The target is the flagellar FliJ protein from Phycisphaerae.

Target sequence: MARFRFELQAVLDLRERVERDRQIVVAELEAQRVALEDVIRQCQESLVQERATLRAMLEGSDLRAARQQYAVAGRLTSRAQRAVLELAGVHKRLEAARAALLEASRQRKAVELLRERRYEEWKHAQDKAEAAALDELAVMRAGVEVGFGPAGGEAA

Starting binder sequence: SKKEALKMGKKYQKKLEDALEELREAAKNSDDDDEDNKAMQLAIFLRALAYDAMARKYVKQLL

Co-folded model of the target and the binder:
């Protein structure tokens, strides 16, 4: 029994691999985005807690305690600033990675549609050949076939 | 002067508090898919960090 063989199957397999690779990159960047958003949220909460302490120190003129509090909080502010900058970088990389995924998906779909068309063409040819074979069998049963046609009988 | 540094420290502390309230309101009213709102929240947070840095700068001059 004949089987369909797609001559560009290796191209399709490559395009599917590229698409999967682009999906992985997007997923990794989305995980980085979520982690950075969580860091930023934690820093926002820390800033809210510090404002009441800072206000009290400024109003009470407890400048020694204020100096100690600012030293600790300075590290949190630096961490927040780095996370914001990193998040902006991740957003830019996500934009590029999503565009690359969209392009890879388009290229894979184009080859898939070609394979679909080739399969339909192959299937039509198989159905036609099967019908012709059945007609030939019916002719042989009705009239007892007696010979072969001449070799090379007609030029195609 | 220490008096001017205290005044500026209090000024930027108030600006920080206002920015954090603005951030809270933006997050509360946000649609899940609103990319423009997410960008606005980040910009407000960056502004709040700048106000915090200024408040620290002036308070450090008091010490």
């Amino acid at each position: 029994m004949a089987r369909f063989r797609f001559e560009l199957q290796a191209v399709l397999d490559l395009r599917e691999r590229v698409e999967r690779d682009r999906q992985i990159v997007v997923a990794e960047l989305e995980a980085q985005r979520v982690a950075l958003e969580d860091v930023i949220r934690q820093c926002q909460e820390s800033l809210v807690q510090e404002r009441a302490t800072l206000r009290a120190m400024l109003e009470g003129s407890d400048l020694r305690a204020a100096r100690q509090q600012y030293a600790v909080a300075g590290r949190l502010t630096s961490r927040a600033q780095r996370a914001v900058l990193e998040l902006a970088g991740v957003h830019k990389r996500l934009e590029a990675a999503r565009a690359a995924l969209l392009e890879a998906s388009r290229q894979r779909k184009a080859v898939e549609l070609l394979r679909e068309r080739r399969y339909e063409e192959w299937k039509h040819a198989q159905d036609k050949a099967e019908a012709a074979a059945l007609d030939e069998l019916a002719v042989m049963r009705a009239g007892v076939e007696v010979g072969f046609g001449p070799a090379g009988g007609e030029a195609a | 002067s220490k008096k001017e540094a205290l005044k500026m420290g209090k000024k930027y502390q108030k600006k920080l508090e206002d920015a954090l309230e603005e951030l809270r309101e933006a997050a509360k009213n946000s649609d899940d898919d609103d990319e423009d709102n997410k960008a606005m929240q980040l910009a407000i947070f960056l502004r709040a960090l700048a106000y915090d840095a200024m408040a620290r700068k002036y308070v450090k001059q008091l010490l």

All structures and effects described here are computed predictions rather than measurements, and real binding may differ.

Trial 1. With L6A, the binder is predicted to hold the target about as tightly as the parent sequence, meaning the best design so far. L6, in the binder's first helix, only grazes target L58, and alanine makes no lasting contact. So marginal a contact seems cheap to lose. The parent sequence is kept.

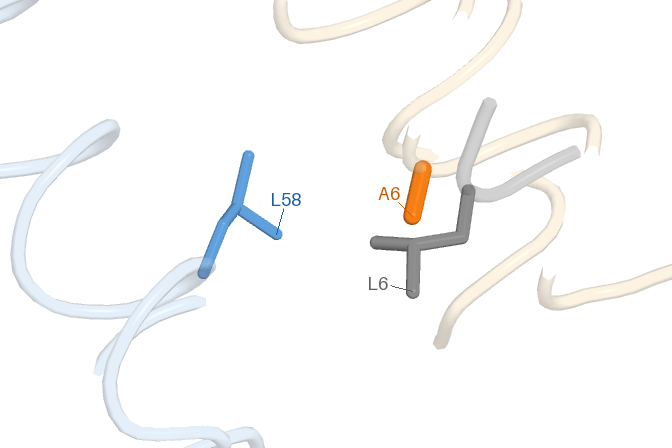
L6A is shown near target L58, with the old side chain in gray, the new one in orange and target residues in blue. Each close-up shows one of several predicted models, with close polar atoms joined by dashes; the text goes by what most predictions agree on, which may be fewer bonds.

Trial 2. From what the model says, L62I likely has little effect on binding. Position 62 lies at the end of the binder's second helix, and neither leucine nor isoleucine stays in touch with the target. The mutation is not adopted.

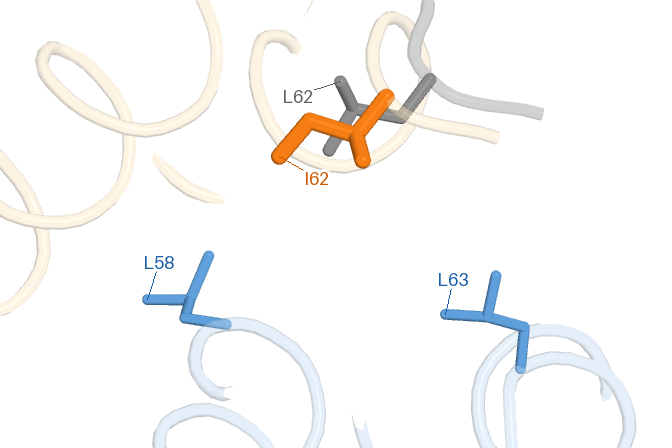
L62I is shown with target L58 and L63.

Trial 3. For L49W, the predicted effect on binding is unfavorable. Binder L49, in the second helix, rests against target T77 and Q81. With tryptophan the model cannot place the binder reliably, so the new contacts are unknown. The large indole ring may not fit where the helices meet. Leucine stays.

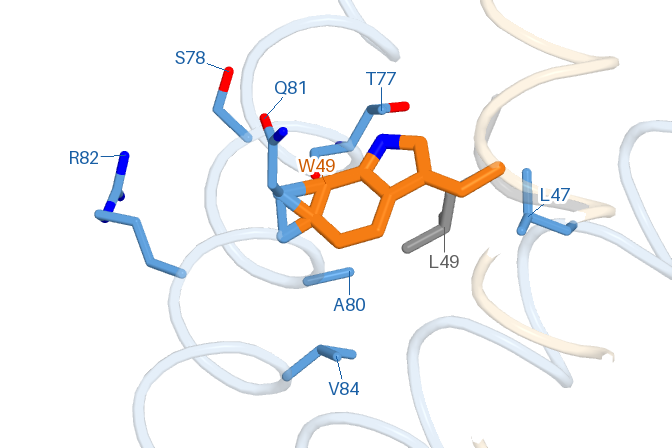
L49W is shown with target residues including T77, A80, Q81 and V84.

Trial 4. The F45L+L62V variant is predicted to bind less avidly than the parent sequence, and its placement is uncertain. Binder F45 lies across target I40, Q44, L47, A80 and V84, a largely nonpolar patch that leucine would cover less fully. Since binder L62 has no stable contact, F45L is the likelier cause, though the pair does not prove it. Both are discarded.

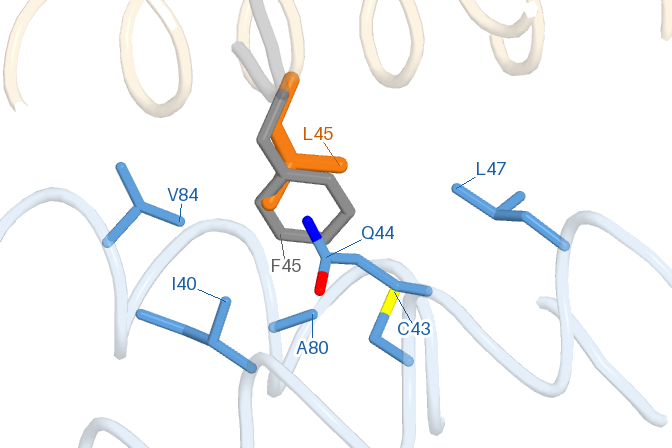
F45L is shown among target I40, C43, Q44, L47, A80 and V84.

Trial 5. With Q13D+F45I applied, binding is expected to be greatly reduced, and no dependable complex emerges. Binder Q13, in the first helix, hydrogen bonds to the backbone of target R51 and leans on target L54. Aspartate is shorter and would put a charge beside that leucine. Isoleucine at binder position 45 remains hydrophobic but lacks the ring's breadth. Either could be responsible, and neither is kept.

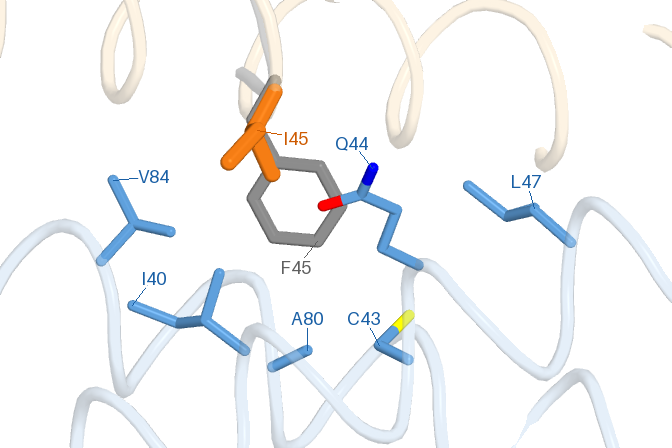
F45I is shown among target I40, C43, Q44, L47, A80 and V84.

Trial 6. L6F+L49R in the binder weakens predicted binding sharply, leaving no trustworthy pose. Binder L6 is peripheral, whereas L49 sits against target T77 and Q81. A long, charged arginine plausibly suits that space poorly, although the added bulk at position 6 cannot be ruled out. The parent sequence stands.

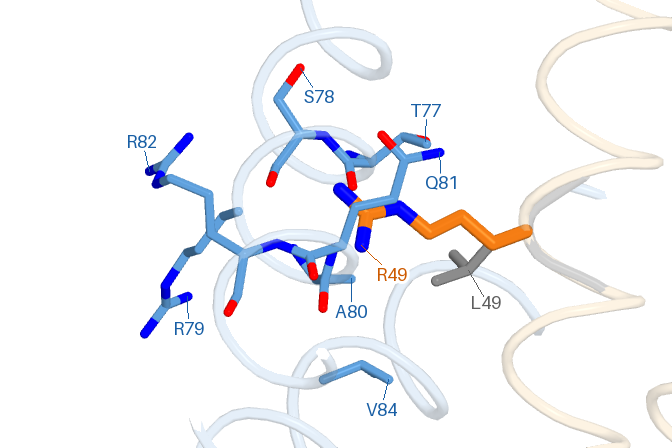
L49R, overlaid on the parent sequence's pose, is shown with target residues including T77, A80 and Q81.

Trial 7. With E17D+L42A, the binder appears in the model to bind more tightly. Binder E17 packs against target R51 and forms a salt bridge with target R55, while the shorter aspartate pairs with both arginines. In the second helix, binder L42 touches target V84 and L87, but alanine only brushes V84. Elsewhere, binder A55 meets target L54, and binder Q13 and R56 lose hydrogen bonds to the target backbone.

Better charge pairing could explain the gain, as could a slight resettling around the smaller alanine, and the trial cannot separate them. This variant becomes the parent sequence.

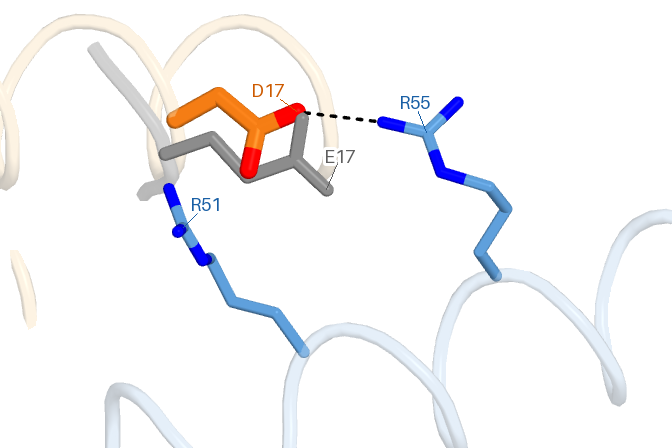
E17D is shown with target R51 and R55.

Trial 8. According to the model, Q13I likely leaves binding about the same. In this parent sequence, binder Q13 lies against target L54, R55 and L58. Isoleucine keeps the leucines but loses the arginine, and binder A55 slips off target L54. A nonpolar side chain is evidently tolerated, but glutamine stays.

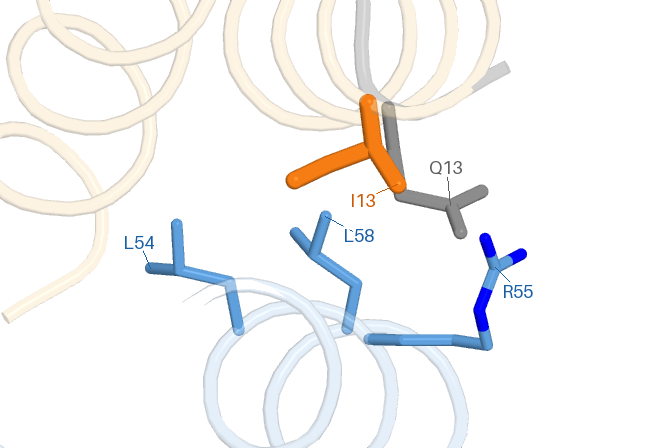
Q13I is shown with target L54, R55 and L58.

Trial 9. For L16F+R56F, the computed effect is strongly unfavorable, and the binder has no reliable position. Binder L16 packs against target L47, where a rigid ring could crowd the interface. Binder R56 touches target Y70 and forms a salt bridge with target E50, which phenylalanine cannot do. The blame cannot be divided, and both mutations are dropped.

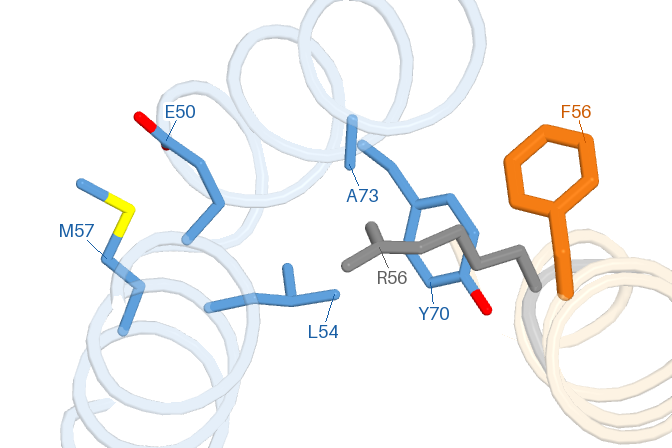
R56F is shown with target E50, L54, M57, Y70 and A73.

Trial 10. The L6Q+F45R variant is predicted to bind far less avidly than the parent sequence, again without a credible pose. Binder L6 now rests on target L58, and F45 covers target I40, C43, Q44, A80 and V84. Arginine would bring a charge into that mostly hydrophobic patch, a likely large penalty, though glutamine also makes the L58 contact more polar. Neither is retained.

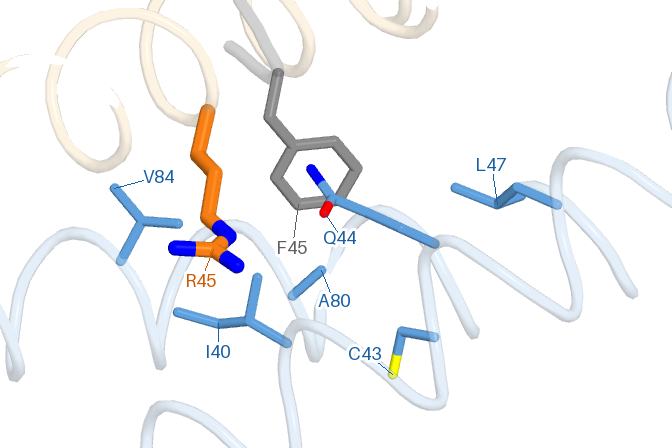
F45R is shown among target I40, C43, Q44, L47, A80 and V84.

Trial 11. With D52Y applied, predicted binding is enhanced. Binder D52, in the second helix, touches only target L47. Tyrosine reaches target L47, E50, L54 and L76, and hydrogen bonds to E50. Binder R56 gives up its salt bridge to target E50 but regains a hydrogen bond to the backbone of target Y70. Binder F45 and V59 also pick up target L47 and L54, respectively.

Here a single mutation earns the credit. The likely reason is that the ring fills a leucine-lined space while its hydroxyl satisfies the glutamate, replacing a negative charge poorly suited to either. D52Y joins the parent sequence.

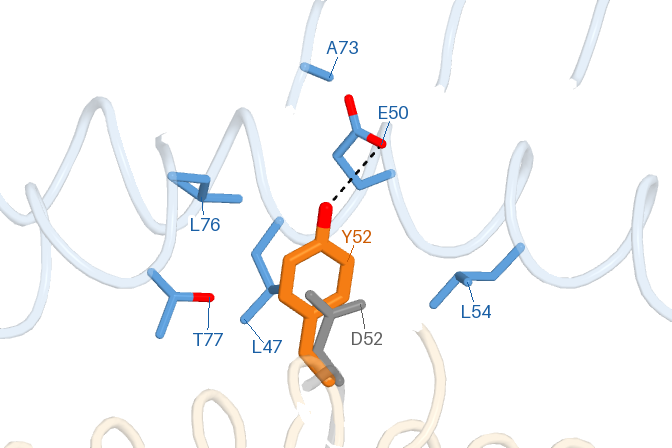
D52Y is shown with target L47, E50, L54, A73, L76 and T77.

Trial 12. R56F in the binder leaves predicted binding essentially as is. Arginine packs against and hydrogen bonds with target Y70. Phenylalanine trades those bonds for packing across target L54, M57, Q69, Y70 and A73, an apparently even exchange. This points toward L16F as the problem in trial 9, but only tentatively, because binder R56 then had a salt bridge to lose and Y52 was absent. Arginine stays.

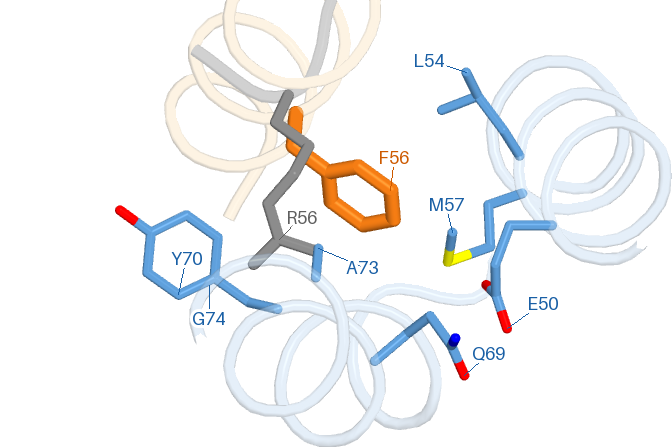
R56F is shown with target residues including L54, M57, Q69, Y70 and A73.

Trial 13. With Q13I+D17E, the modelled binder appears to grip the target more tightly. Binder Q13 hydrogen bonds to the backbone of target R51 and touches target L54 and L58. Isoleucine gives up that bond but packs against both leucines and target R51 and R55. Glutamate, the original residue at binder position 17, keeps the aspartate's salt bridges to both arginines. Binder L63 gains target M57, while binder A55 loses target L54.

Q13I alone made little difference in trial 8, so its value may depend on E17 or Y52, or the gain may come from D17E itself. Both mutations enter the parent sequence.

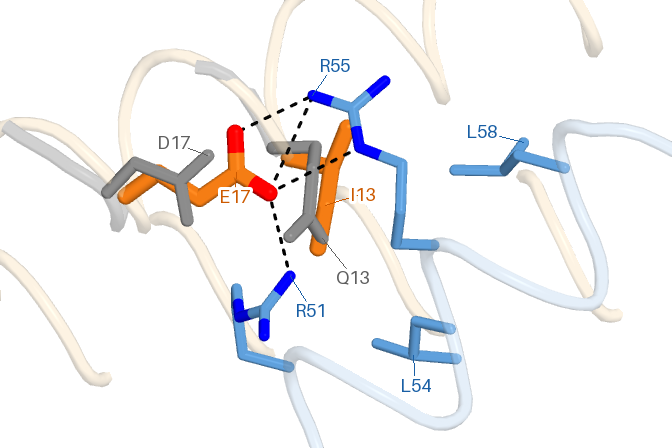
Q13I+D17E is shown with target R51, L54, R55 and L58.

Trial 14. From the model's estimate, A55L+R56M likely has no real effect on binding. Leucine at binder position 55 firms up a faint contact with target L54. Methionine replaces the arginine's hydrogen bonds with packing on target L54, Q69, Y70 and A73. However, binder V59 loses target L54 and L58, and binder I13 loses target R51. Gains and losses seem to cancel, and the parent sequence is unchanged.

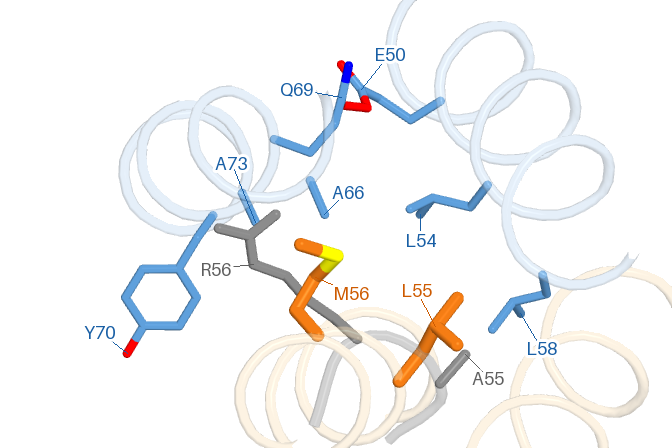
A55L+R56M is shown with target residues including L54, L58, Q69, Y70 and A73.

Trial 15. For L20F+K60V, the expected effect on binding is unfavorable. Phenylalanine at binder position 20 touches the same target residues as leucine, L47, V48 and R51. Valine at position 60 packs on target Y70, which lysine hardly reaches. Yet binder L23 leaves target Q44, binder L63 leaves target M57, and binder R56 loses a hydrogen bond to Y70. The larger ring may nudge the helices apart, though it is not tested alone. The pair is set aside.

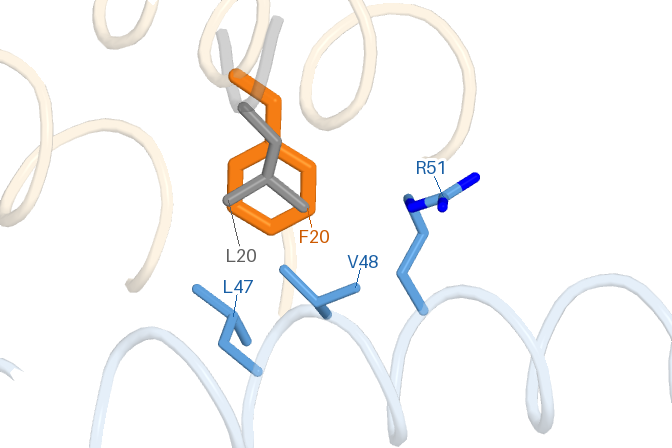
L20F is shown with target L47, V48 and R51.

Trial 16. The L46M variant is expected to bind about as well as the parent sequence. At binder position 46, both side chains lie against target Q81 and V84, in keeping with their similar size and hydrophobic character. Leucine is retained.

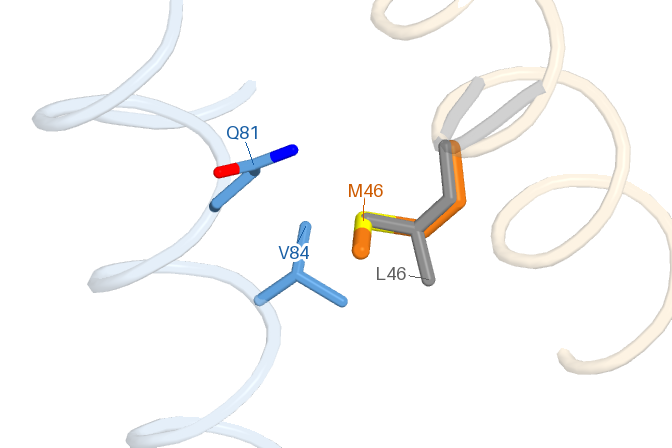
L46M is shown with target Q81 and V84.

Trial 17. With G9Y+R56S applied, computed binding is much reduced. Binder G9 scarcely touches target L58, whereas tyrosine packs on target L54 and L58 and hydrogen bonds to the L54 backbone. Meanwhile, binder L6 loses target L58 and binder I13 loses target R51 and R55. Serine at position 56 only skims the surface around target Y70, without the arginine's hydrogen bonds.

The tyrosine may displace its neighbors, or serine may be too small for a site that accepts arginine, phenylalanine and methionine. New contacts need not mean a better design, and neither mutation is kept.

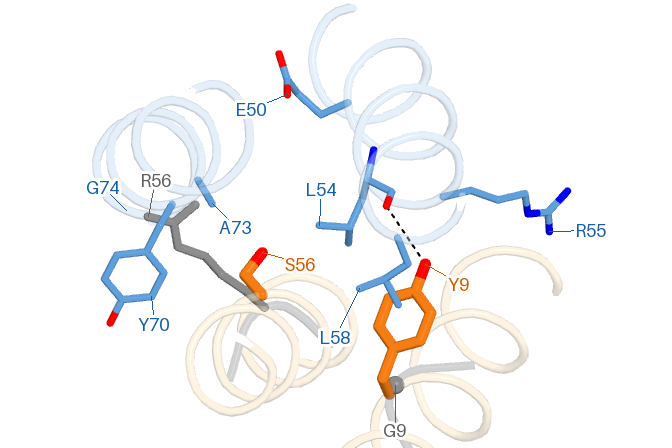
G9Y+R56S is shown with target residues including L54, R55, L58, Y70 and A73.

Trial 18. Y52H+A55K in the binder greatly weakens predicted binding, and the model finds no convincing pose. Histidine is smaller and more polar than binder Y52, so it probably cannot both fill the space among target L47, L54 and L76 and reach target E50. Lysine at binder position 55 would add a charge near target L54. Both may contribute, and both are rejected.

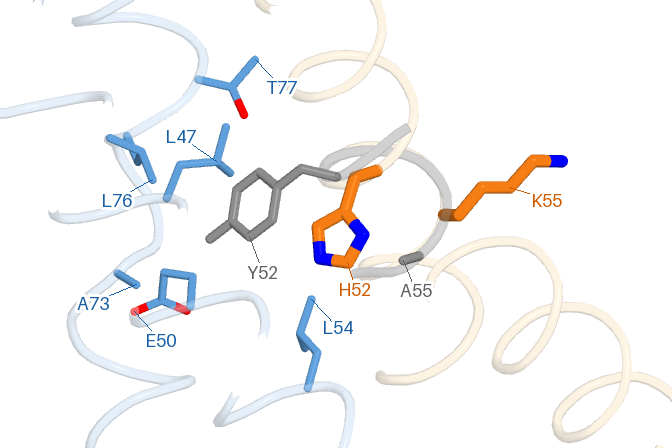
Y52H+A55K, overlaid on the parent sequence's pose, is shown with target residues including L47, E50, L54 and L76.

The best design overall comes from trial 13 and differs from the start by Q13I+L42A+D52Y. It is predicted to bind far better than the starting design, with a confidently modelled interface.

Final binder sequence: SKKEALKMGKKYIKKLEDALEELREAAKNSDDDDEDNKAMQAAIFLRALAYYAMARKYVKQLL

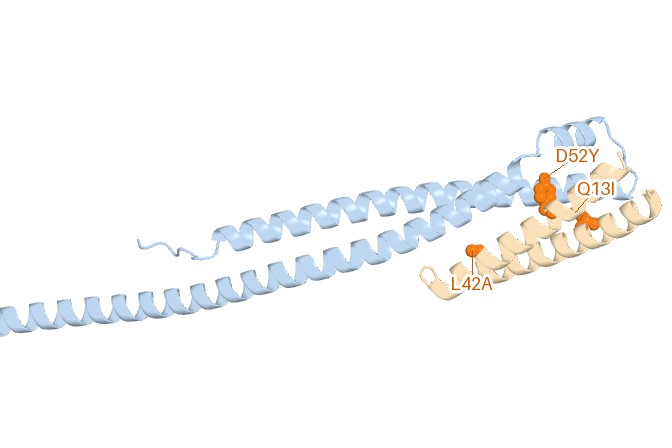
The final complex is shown with the target in pale blue, the binder in pale orange and the side chains that differ from the start as orange spheres.

The predictions favor a binder that lays two helices along a largely hydrophobic face of the target. In the second helix, they favor phenylalanine at position 45 over target I40, C43, L47, A80 and V84, and leucine at 49 against target T77 and A80. The clearest single gain is tyrosine at 52, packing among target L47, L54 and L76 and hydrogen bonding to target E50. With that tyrosine present, binder position 56 accepts several large side chains beside target Y70, while binder V59 and L63 extend the packing to target M57. Binder position 46 takes leucine or methionine, and 42 can be as small as alanine.

In the first helix, the predictions favor isoleucine at 13 against target L54 and L58, together with glutamate at 17 pairing with target R51 and R55. Leucines at binder positions 16 and 20 cover target L47. Positions 6 and 62 tolerate the modest changes tried alone.

The predictions disfavor tryptophan at binder position 49. On the weaker evidence of paired mutations, they also argue against replacing binder F45 or Y52, adding rings at 9, 16 or 20, shrinking 56 to serine, and placing charges at 13, 45, 49 or 55.